# Mutating a nanobody against a cyclophilin-like domain

Our target is a cyclophilin-like domain-containing protein from an unclassified Thalassolituus.

The target sequence, possibly one domain of the protein: MTVNKDILRGNQMTVPVIIEVGAIEIPAILNDTVTAAAFAEQLPFTVRVSRYEHDYCGSADDLPCDTSQLRDGWSNGDIGYGAGYFSILFSGEDESAVYKDMMIIGHVDEAYLERIAKLDASLTVTVRRT

The starting nanobody, numbered sequentially rather than by an antibody scheme: QVQLQESGGGLVQAGGSLRLSCAASGSIFRIIASGWYRQAPGKEREFVATITFDGDTKYADSVKGRFTISRDNAKNTVYLQMNSLKPEDTAVYYCAVQVRKWWGPSDVLDYWGQGTQVTVSS

Folding the sequences together gives this model.
């Protein structure tokens, strides 16, 4: 039986990461979008974020994006990356469909959502591989 | 649609203070800049103050040191603290915001409030 050399033990389609916020480490998974793959290549990633009504958001450099992967709205726990922003979306999913053309690159462990929602108004976030 | 509601205007004696608020509601993803403008009778609308997403502020020379723009990002609200008011500050004050979508066309959409009257008596 010949192993097909084109079938590599290659890149995972999803990438487990840790989001560090102060003393808290939040497990998350990056998805298989083009943007998520580019984001994973630049880890560790550090950004200063501010708390908004539904997310923690900070400025981020552009990454490649496949526009066919854009979605309207989010699920709570989603990580967004686009339009110059990095975002951890912790609430508001039921009303989120009005927000068009979101690039979702991953999702945090939902067990942490209540804790995320109660963090400080300004944070330094570091994302790293596990 | 985005709606802006200004509040906090009124009549005040010279040397007094007022705090204007502008609460934005509706389909807002991200406000990338907020500002205050004013228009006195018979004059063109003029710039007063702005604050950007990153927190950078700018002021008209005529208000520097007396007015402070600030914001509460969780409430989509911008404020103008006006101290040491002078009769020449009398005007209708307008809130304005610039909104950007996440990903897609890079259009910036401008929204304006209806204005709130500030009258400073001597």
């Amino acid at each position: 039986m010949t192993v097909n050399k084109d079938i590599l033990r290659g890149n995972q389609m999803t990438v487990p990461v840790i989001i560090e916020v102060g003393a808290i480490e939040i497990p998350a998974i990056l998805n298989d979008t083009v943007t998520a793959a580019a984001f994973a290549e630049q880890l560790p990633f550090t950004v200063r974020v501010s708390r908004y009504e539904h997310d923690y958001c900070g400025s981020a450099d552009d990454l490649p994006c496949d526009t066919s992967q854009l979605r309207d709205g989010w699920s709570n726990g989603d990580i967004g990356y686009g339009a110059g922003y990095f975002s951890i979306l912790f609430s508001g999913e039921d009303e989120s469909a009005v927000y068009k053309d979101m690039m979702i690159i991953g999702h945090v462990d939902e067990a942490y959502l209540e804790r995320i929602a109660k963090l400080d108004a300004s944070l330094t976030v570091t994302v790293r591989r596990t | 649609q985005v709606q802006l509601q200004e509040s906090g205007g009124g009549l005040v004696q010279a040397g007094g203070s007022l705090r204007l608020s502008c609460a934005a509601s509706g389909s807002i993803f991200r406000i990338i800049a907020s500002g205050w403008y004013r228009q006195a009778p018979g004059k063109e609308r003029e710039f007063v103050a702005t604050i950007t997403f990153d927190g950078d502020t700018k002021y008209a020379d005529s208000v520097k040191g007396r007015f402070t723009i600030s914001r509460d990002n969780a409430k989509n609200t911008v404020y103008l603290q006006m101290n040491s008011l002078k009769p020449e500050d009398t005007a209708v004050y307008y809130c304005a915001v610039q909104v950007r979508k996440w990903w897609g066309p890079s259009d910036v959409l401008d929204y304006w409030g209806q204005g709130t009257q500030v009258t400073v008596s001597s």

Every structure and binding effect we discuss comes from computation, not from a measurement at the bench.

Step 1. The starting nanobody is our template, the best design so far, and we change its CDR2 phenylalanine 53 to tyrosine. The template has no reliable placement on the target, so we cannot say what Phe53 touches. Under this mutation, predicted binding is worse, and we keep the template. The variant is just as hard to place, leaving no contacts to explain the result.

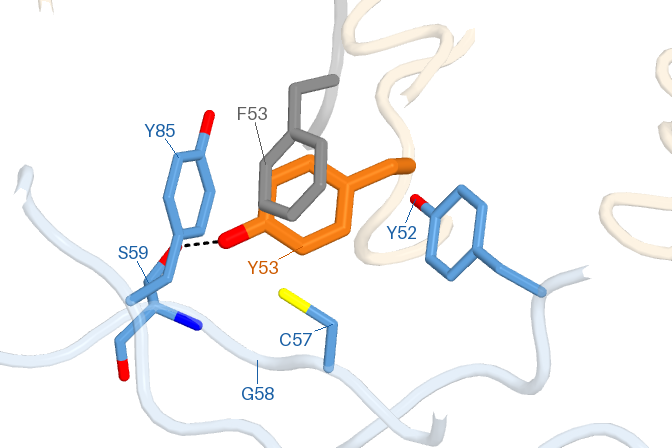
Phenylalanine 53 to tyrosine beside target Tyr52, Cys57, Gly58, Ser59 and Tyr85, with the old side chain gray, the new one orange and target residues blue. Each close-up shows one of several predicted models, with close polar atoms joined by dashes; the text follows the consensus of the predictions, so the two can differ.

Step 2. We change threonine 52 to aspartate in CDR2 and proline 105 to leucine in CDR3. Neither old residue has contacts we can trust. Predicted engagement of the target intensifies, and this double mutant becomes the template. The nanobody now adopts a definite position, yet neither new residue touches the target consistently. The effect may be indirect, through loop shape, and we cannot credit either mutation separately.

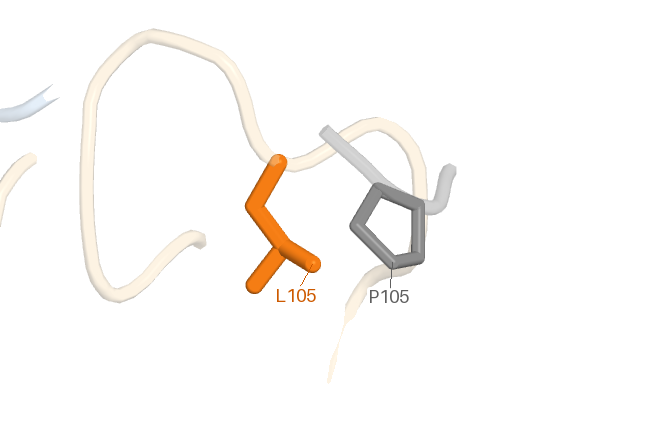
Proline 105 to leucine, with the earlier binder superimposed on the new pose and no target residue near enough to draw.

Step 3. In CDR1, we change arginine 30 to leucine. The arginine lies against target Tyr52 and Cys57 and forms a salt bridge with target Asp55. Put simply, the mutation is predicted to make the binder stick far less tightly, so the template stands. The variant has no dependable placement. Leucine offers hydrocarbon surface but no charge, which suggests that the salt bridge helps hold the nanobody in position.

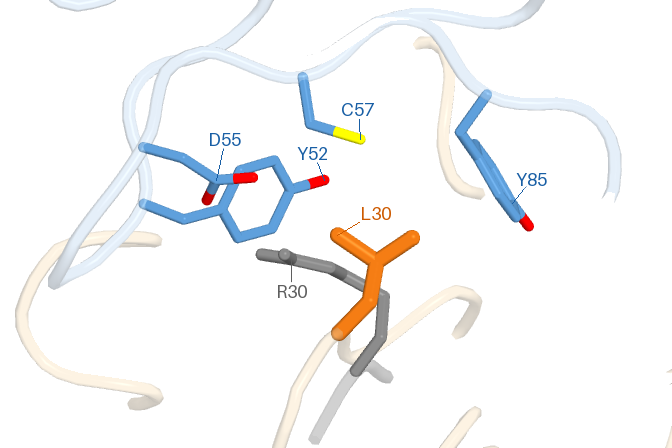
Arginine 30 to leucine, with target Tyr52, Asp55, Cys57 and Tyr85.

Step 4. We change phenylalanine 53 to methionine. In this template, the ring covers target Tyr52, Cys57, Gly58, Ser59 and Tyr85. With methionine, modelled binding is worse, and we keep phenylalanine. Of those partners, Met53 retains only Gly58 and Tyr85, although binder Arg30 now also reaches Tyr85. Glycine leaves the target's backbone exposed, and a flat ring probably covers it better than a flexible chain does.

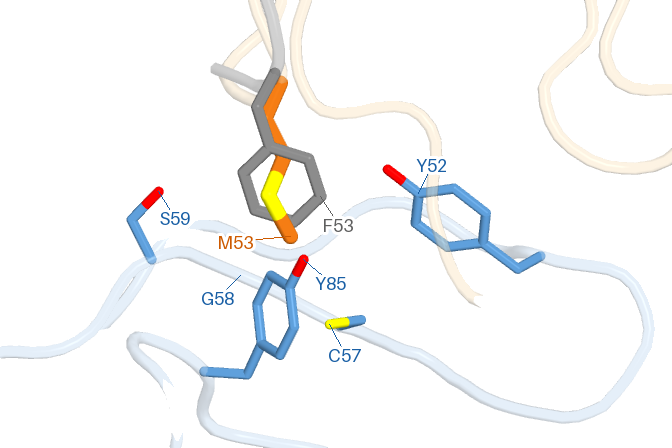
Phenylalanine 53 to methionine, with target Tyr52, Cys57, Gly58, Ser59 and Tyr85.

Step 5. We change isoleucine 28 to serine, at a CDR1 position that only grazes target Tyr99. Computed engagement of the target strengthens, and we carry Ser28 forward. Serine grazes the same tyrosine, but contacts shift elsewhere. Binder Asp56 gains a salt bridge to target Arg48, and binder Trp102 settles against target Asp55 and Trp74. Meanwhile, binder Phe29 leaves target Tyr99, and binder Trp103 leaves target Ser87. Perhaps a smaller residue at the edge lets the loops seat differently.

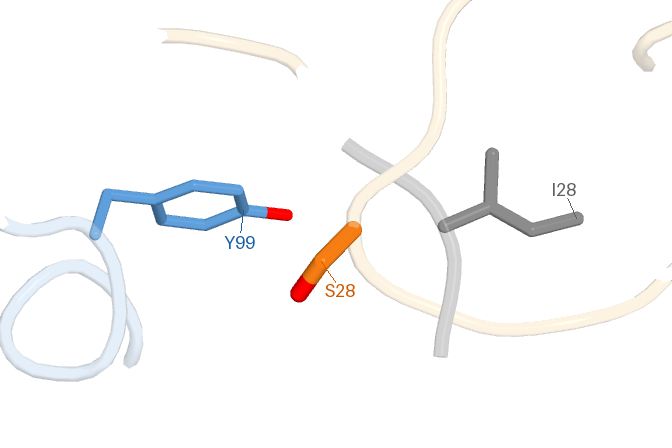
Isoleucine 28 to serine, with target Tyr99.

Step 6. In CDR2, we change glycine 55 to asparagine. The glycine has no consistent partner on the target. In short, we expect this binder to stick less tightly, and the template is unchanged. Asn55 brushes target Ser50 and Ser122, while the framework's Asn73 moves its hydrogen bond from target Tyr52 to Ser50. Glycine permits backbone angles that other residues resist, so the added side chain may disturb the CDR2 turn.

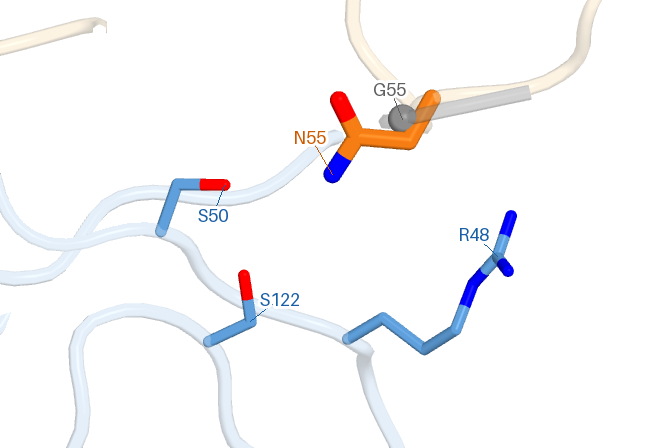
Glycine 55 to asparagine, with target Arg48, Ser50 and Ser122.

Step 7. We change phenylalanine 53 to tyrosine together with aspartate 54 to threonine. Binder Phe53 rests on target Gly58, Ser59 and Tyr85, while binder Asp54 makes a backbone hydrogen bond with target Arg48 and also hydrogen-bonds to Ser59. Under these mutations, predicted binding is far worse, and we keep neither. The variant cannot be placed reliably. Tyrosine alone was unfavorable in step 1, but on a different template, so we cannot divide the blame.

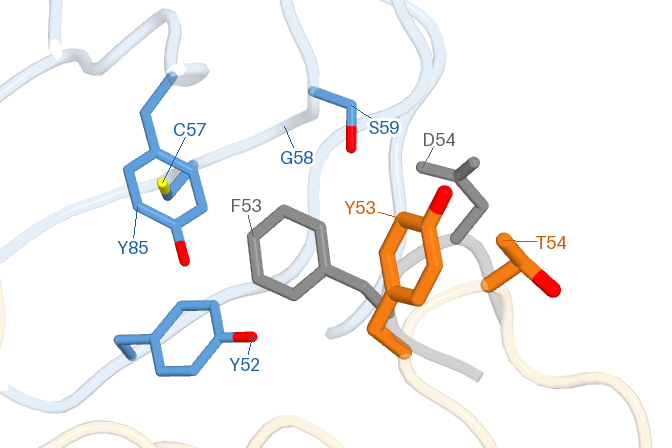
Phenylalanine 53 to tyrosine and aspartate 54 to threonine, with target Tyr52, Cys57, Gly58, Ser59 and Tyr85.

Step 8. We change glycine 55 to serine, again replacing a residue with no regular target contact. Modelled engagement by this variant wanes, so glycine stays. Ser55 only skims target Arg48 and Ser50. Since even this small side chain is unfavorable, as asparagine was, the loop probably benefits from glycine's backbone freedom.

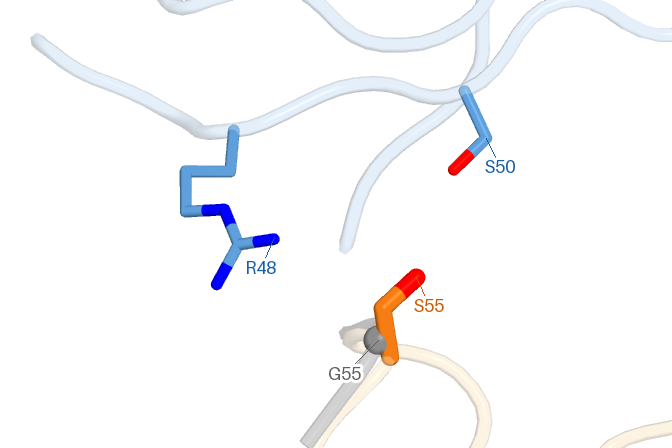
Glycine 55 to serine, with target Arg48 and Ser50.

Step 9. We change arginine 30 to tyrosine. Here the arginine lies against target Tyr52 and Tyr85 and pairs with Asp55. Put simply, tyrosine is predicted to loosen the binder's hold, and we retain the template. Tyr30 contacts target Tyr52, Asp55, Cys57 and Tyr85, and hydrogen-bonds to Asp55. Binder Ile31 gains a backbone hydrogen bond with target Tyr52, but binder Trp102 loses touch with target Asp55 and Tyr85. The ring fills the site, yet a neutral hydrogen bond seems an incomplete substitute for the salt bridge.

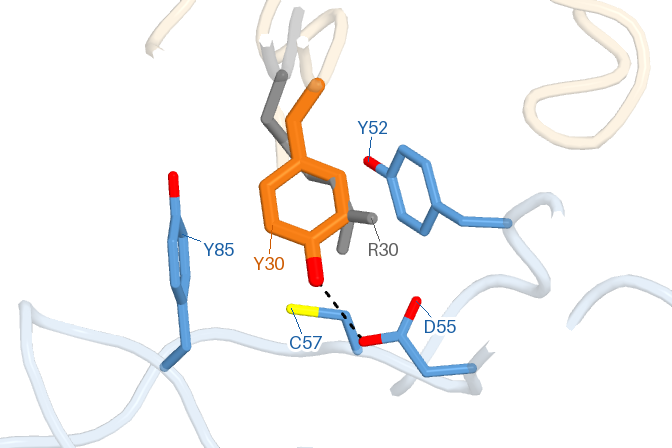
Arginine 30 to tyrosine, with target Tyr52, Asp55, Cys57 and Tyr85.

Step 10. In CDR3, we change tryptophan 103 to leucine. The tryptophan spreads across the target strand at Gly80, Tyr81 and Gly82, and reaches loop residue Met102. With leucine, computed binding is far worse, so tryptophan stays. Leu103 touches only target Lys100. Binder Phe53 picks up target Cys57 and binder Trp102 picks up target Met102, apparently without making up the loss. This glycine-rich surface likely needs a broad ring to cover it.

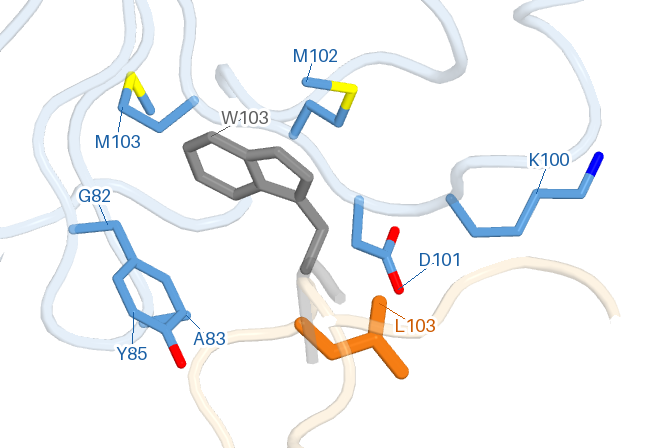
Tryptophan 103 to leucine, with target Gly82, Ala83, Tyr85, Lys100, Asp101, Met102 and Met103.

Step 11. We change arginine 30 to asparagine, replacing the side chain that meets target Tyr52, Tyr85 and Asp55. Predicted engagement falls sharply, and the template remains. No trustworthy placement emerges for the variant. Asparagine is polar, but it is short and neutral, so it probably supplies neither the charge pairing nor the contact along the tyrosines.

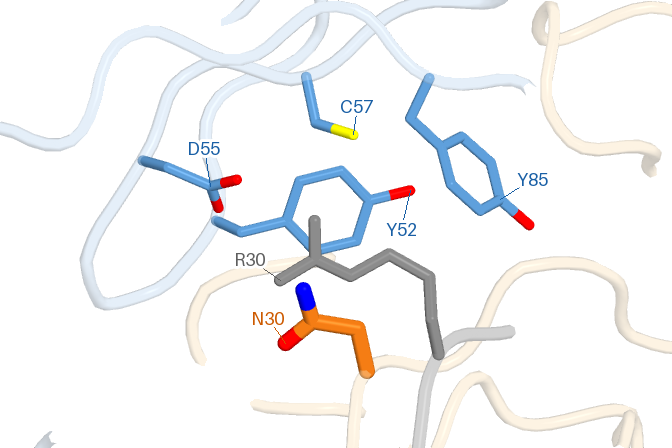
Arginine 30 to asparagine, with target Tyr52, Asp55, Cys57 and Tyr85.

Step 12. We change lysine 101 to aspartate, reversing a charge in CDR3. The lysine makes only glancing contact with target Tyr85. In short, this binder is predicted to stick far more tightly, and it becomes the template. Binder Asp101 likewise just brushes Tyr85. Elsewhere, binder Ile31 gains a backbone hydrogen bond with target Tyr52, binder Asn73 gains a hydrogen bond to target Ser50, and binder Trp103 replaces Trp102 against target Tyr85. The aspartate's own contacts do not explain so large a change; it may act by reshaping CDR3.

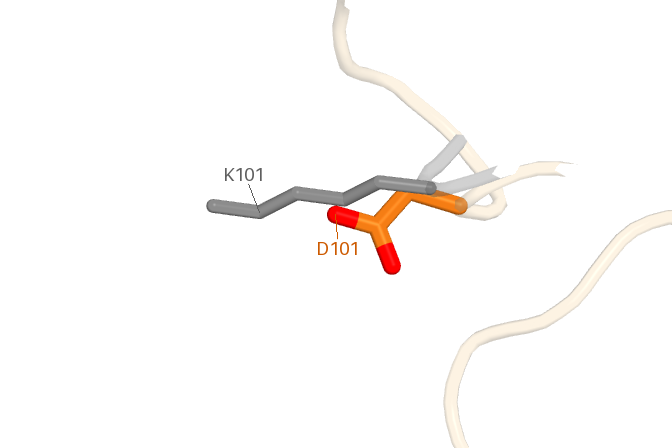
Lysine 101 to aspartate, with no target residue near enough to draw.

Step 13. We change arginine 30 to glutamine. In the current template, the arginine touches target Tyr52, Cys57 and Tyr85 and keeps its salt bridge to Asp55. Under this mutation, expected binding is far worse, and we keep arginine. The variant finds no settled position. Glutamine reaches farther than asparagine but is still neutral, which points again to the positive charge.

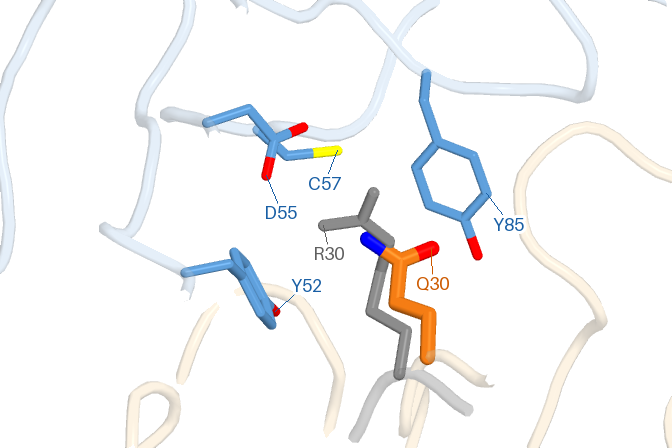
Arginine 30 to glutamine, with target Tyr52, Asp55, Cys57 and Tyr85.

Step 14. We combine arginine 30 to tyrosine with aspartate 54 to lysine. Binder Arg30 has the contacts just described, and binder Asp54 hydrogen-bonds with target Arg48 and Ser59. Computed engagement wanes steeply, and neither mutation is carried forward. We cannot place this variant with any certainty. Tyrosine alone was less damaging on an earlier template, so lysine may add harm by bringing a positive charge near target Arg48, but it is never tested alone.

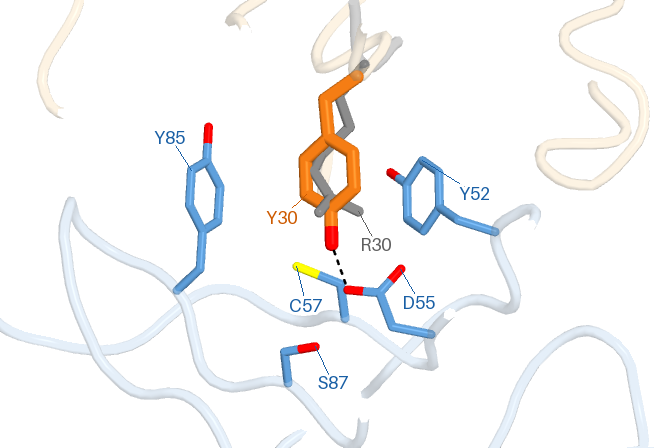
Arginine 30 to tyrosine, with target Tyr52, Asp55, Cys57, Tyr85 and Ser87.

Step 15. We change phenylalanine 53 to tryptophan, where the ring rests on target Gly58, Ser59 and Tyr85. Put simply, the binder is predicted to stick less tightly, and the template holds. Trp53 keeps the same partners, and binder Asp54 comes against target Arg48, but binder Asp56 loses its salt bridge to that arginine. The larger ring may nudge CDR2 out of its preferred position.

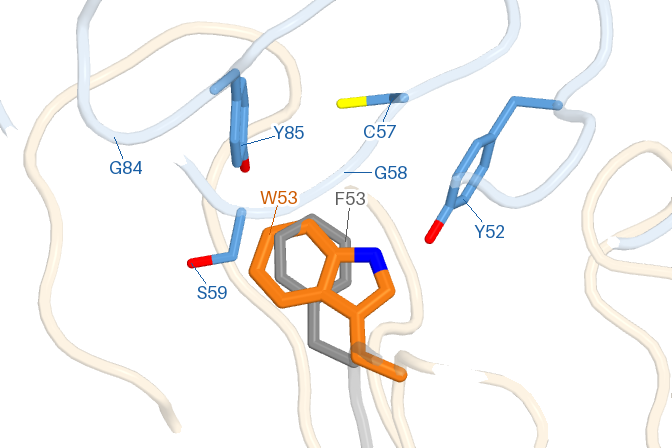
Phenylalanine 53 to tryptophan, with target Tyr52, Cys57, Gly58, Ser59, Gly84 and Tyr85.

The best design overall comes from step 12. It carries isoleucine 28 to serine, threonine 52 to aspartate, lysine 101 to aspartate and proline 105 to leucine. Its modelled interface is well defined, and its predicted binding is far better than the starting nanobody's.

Its sequence is: QVQLQESGGGLVQAGGSLRLSCAASGSSFRIIASGWYRQAPGKEREFVATIDFDGDTKYADSVKGRFTISRDNAKNTVYLQMNSLKPEDTAVYYCAVQVRDWWGLSDVLDYWGQGTQVTVSS

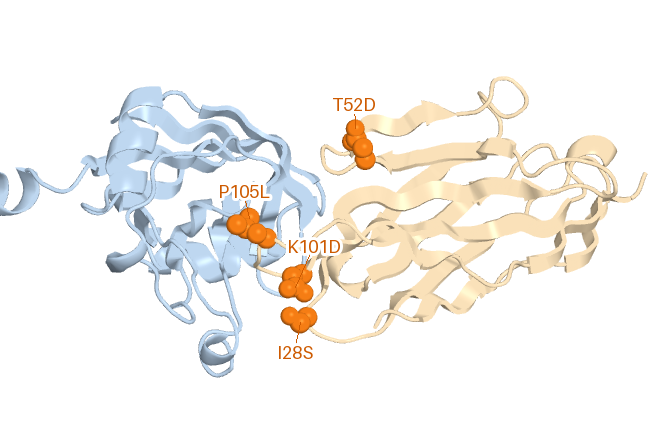
The whole final complex, with the target pale blue, the binder pale orange and side chains that differ from the start as orange spheres.

So what does this target want? The predictions favor a long, positive side chain at binder position 30, pairing with target Asp55 and lying against Tyr52, Cys57 and Tyr85. They favor phenylalanine at 53, over target Gly58, Ser59 and Tyr85, and tryptophan at 103, across target Gly80, Tyr85, Ser87 and Met102. In CDR2, they favor glycine at 55 between aspartates 54 and 56, which engage target Arg48, although neither aspartate is tested on its own.

Other modelled contacts support this core. Binder Trp102 meets target Asp55, Trp74 and Tyr99, and binder Arg100 and Leu105 meet target Ala83. Binder Ile31, with framework residues Asn73 and Ala74, holds the target stretch from Ser50 to Tyr52.

The predictions argue against neutral residues at binder position 30, a flexible chain or larger ring at 53, a side chain at 55, and leucine at 103. They favor keeping these positions intact and tuning the margins, where serine at 28, aspartate at 101 and the pairing of aspartate 52 with leucine 105 improve predicted binding with little direct contact of their own.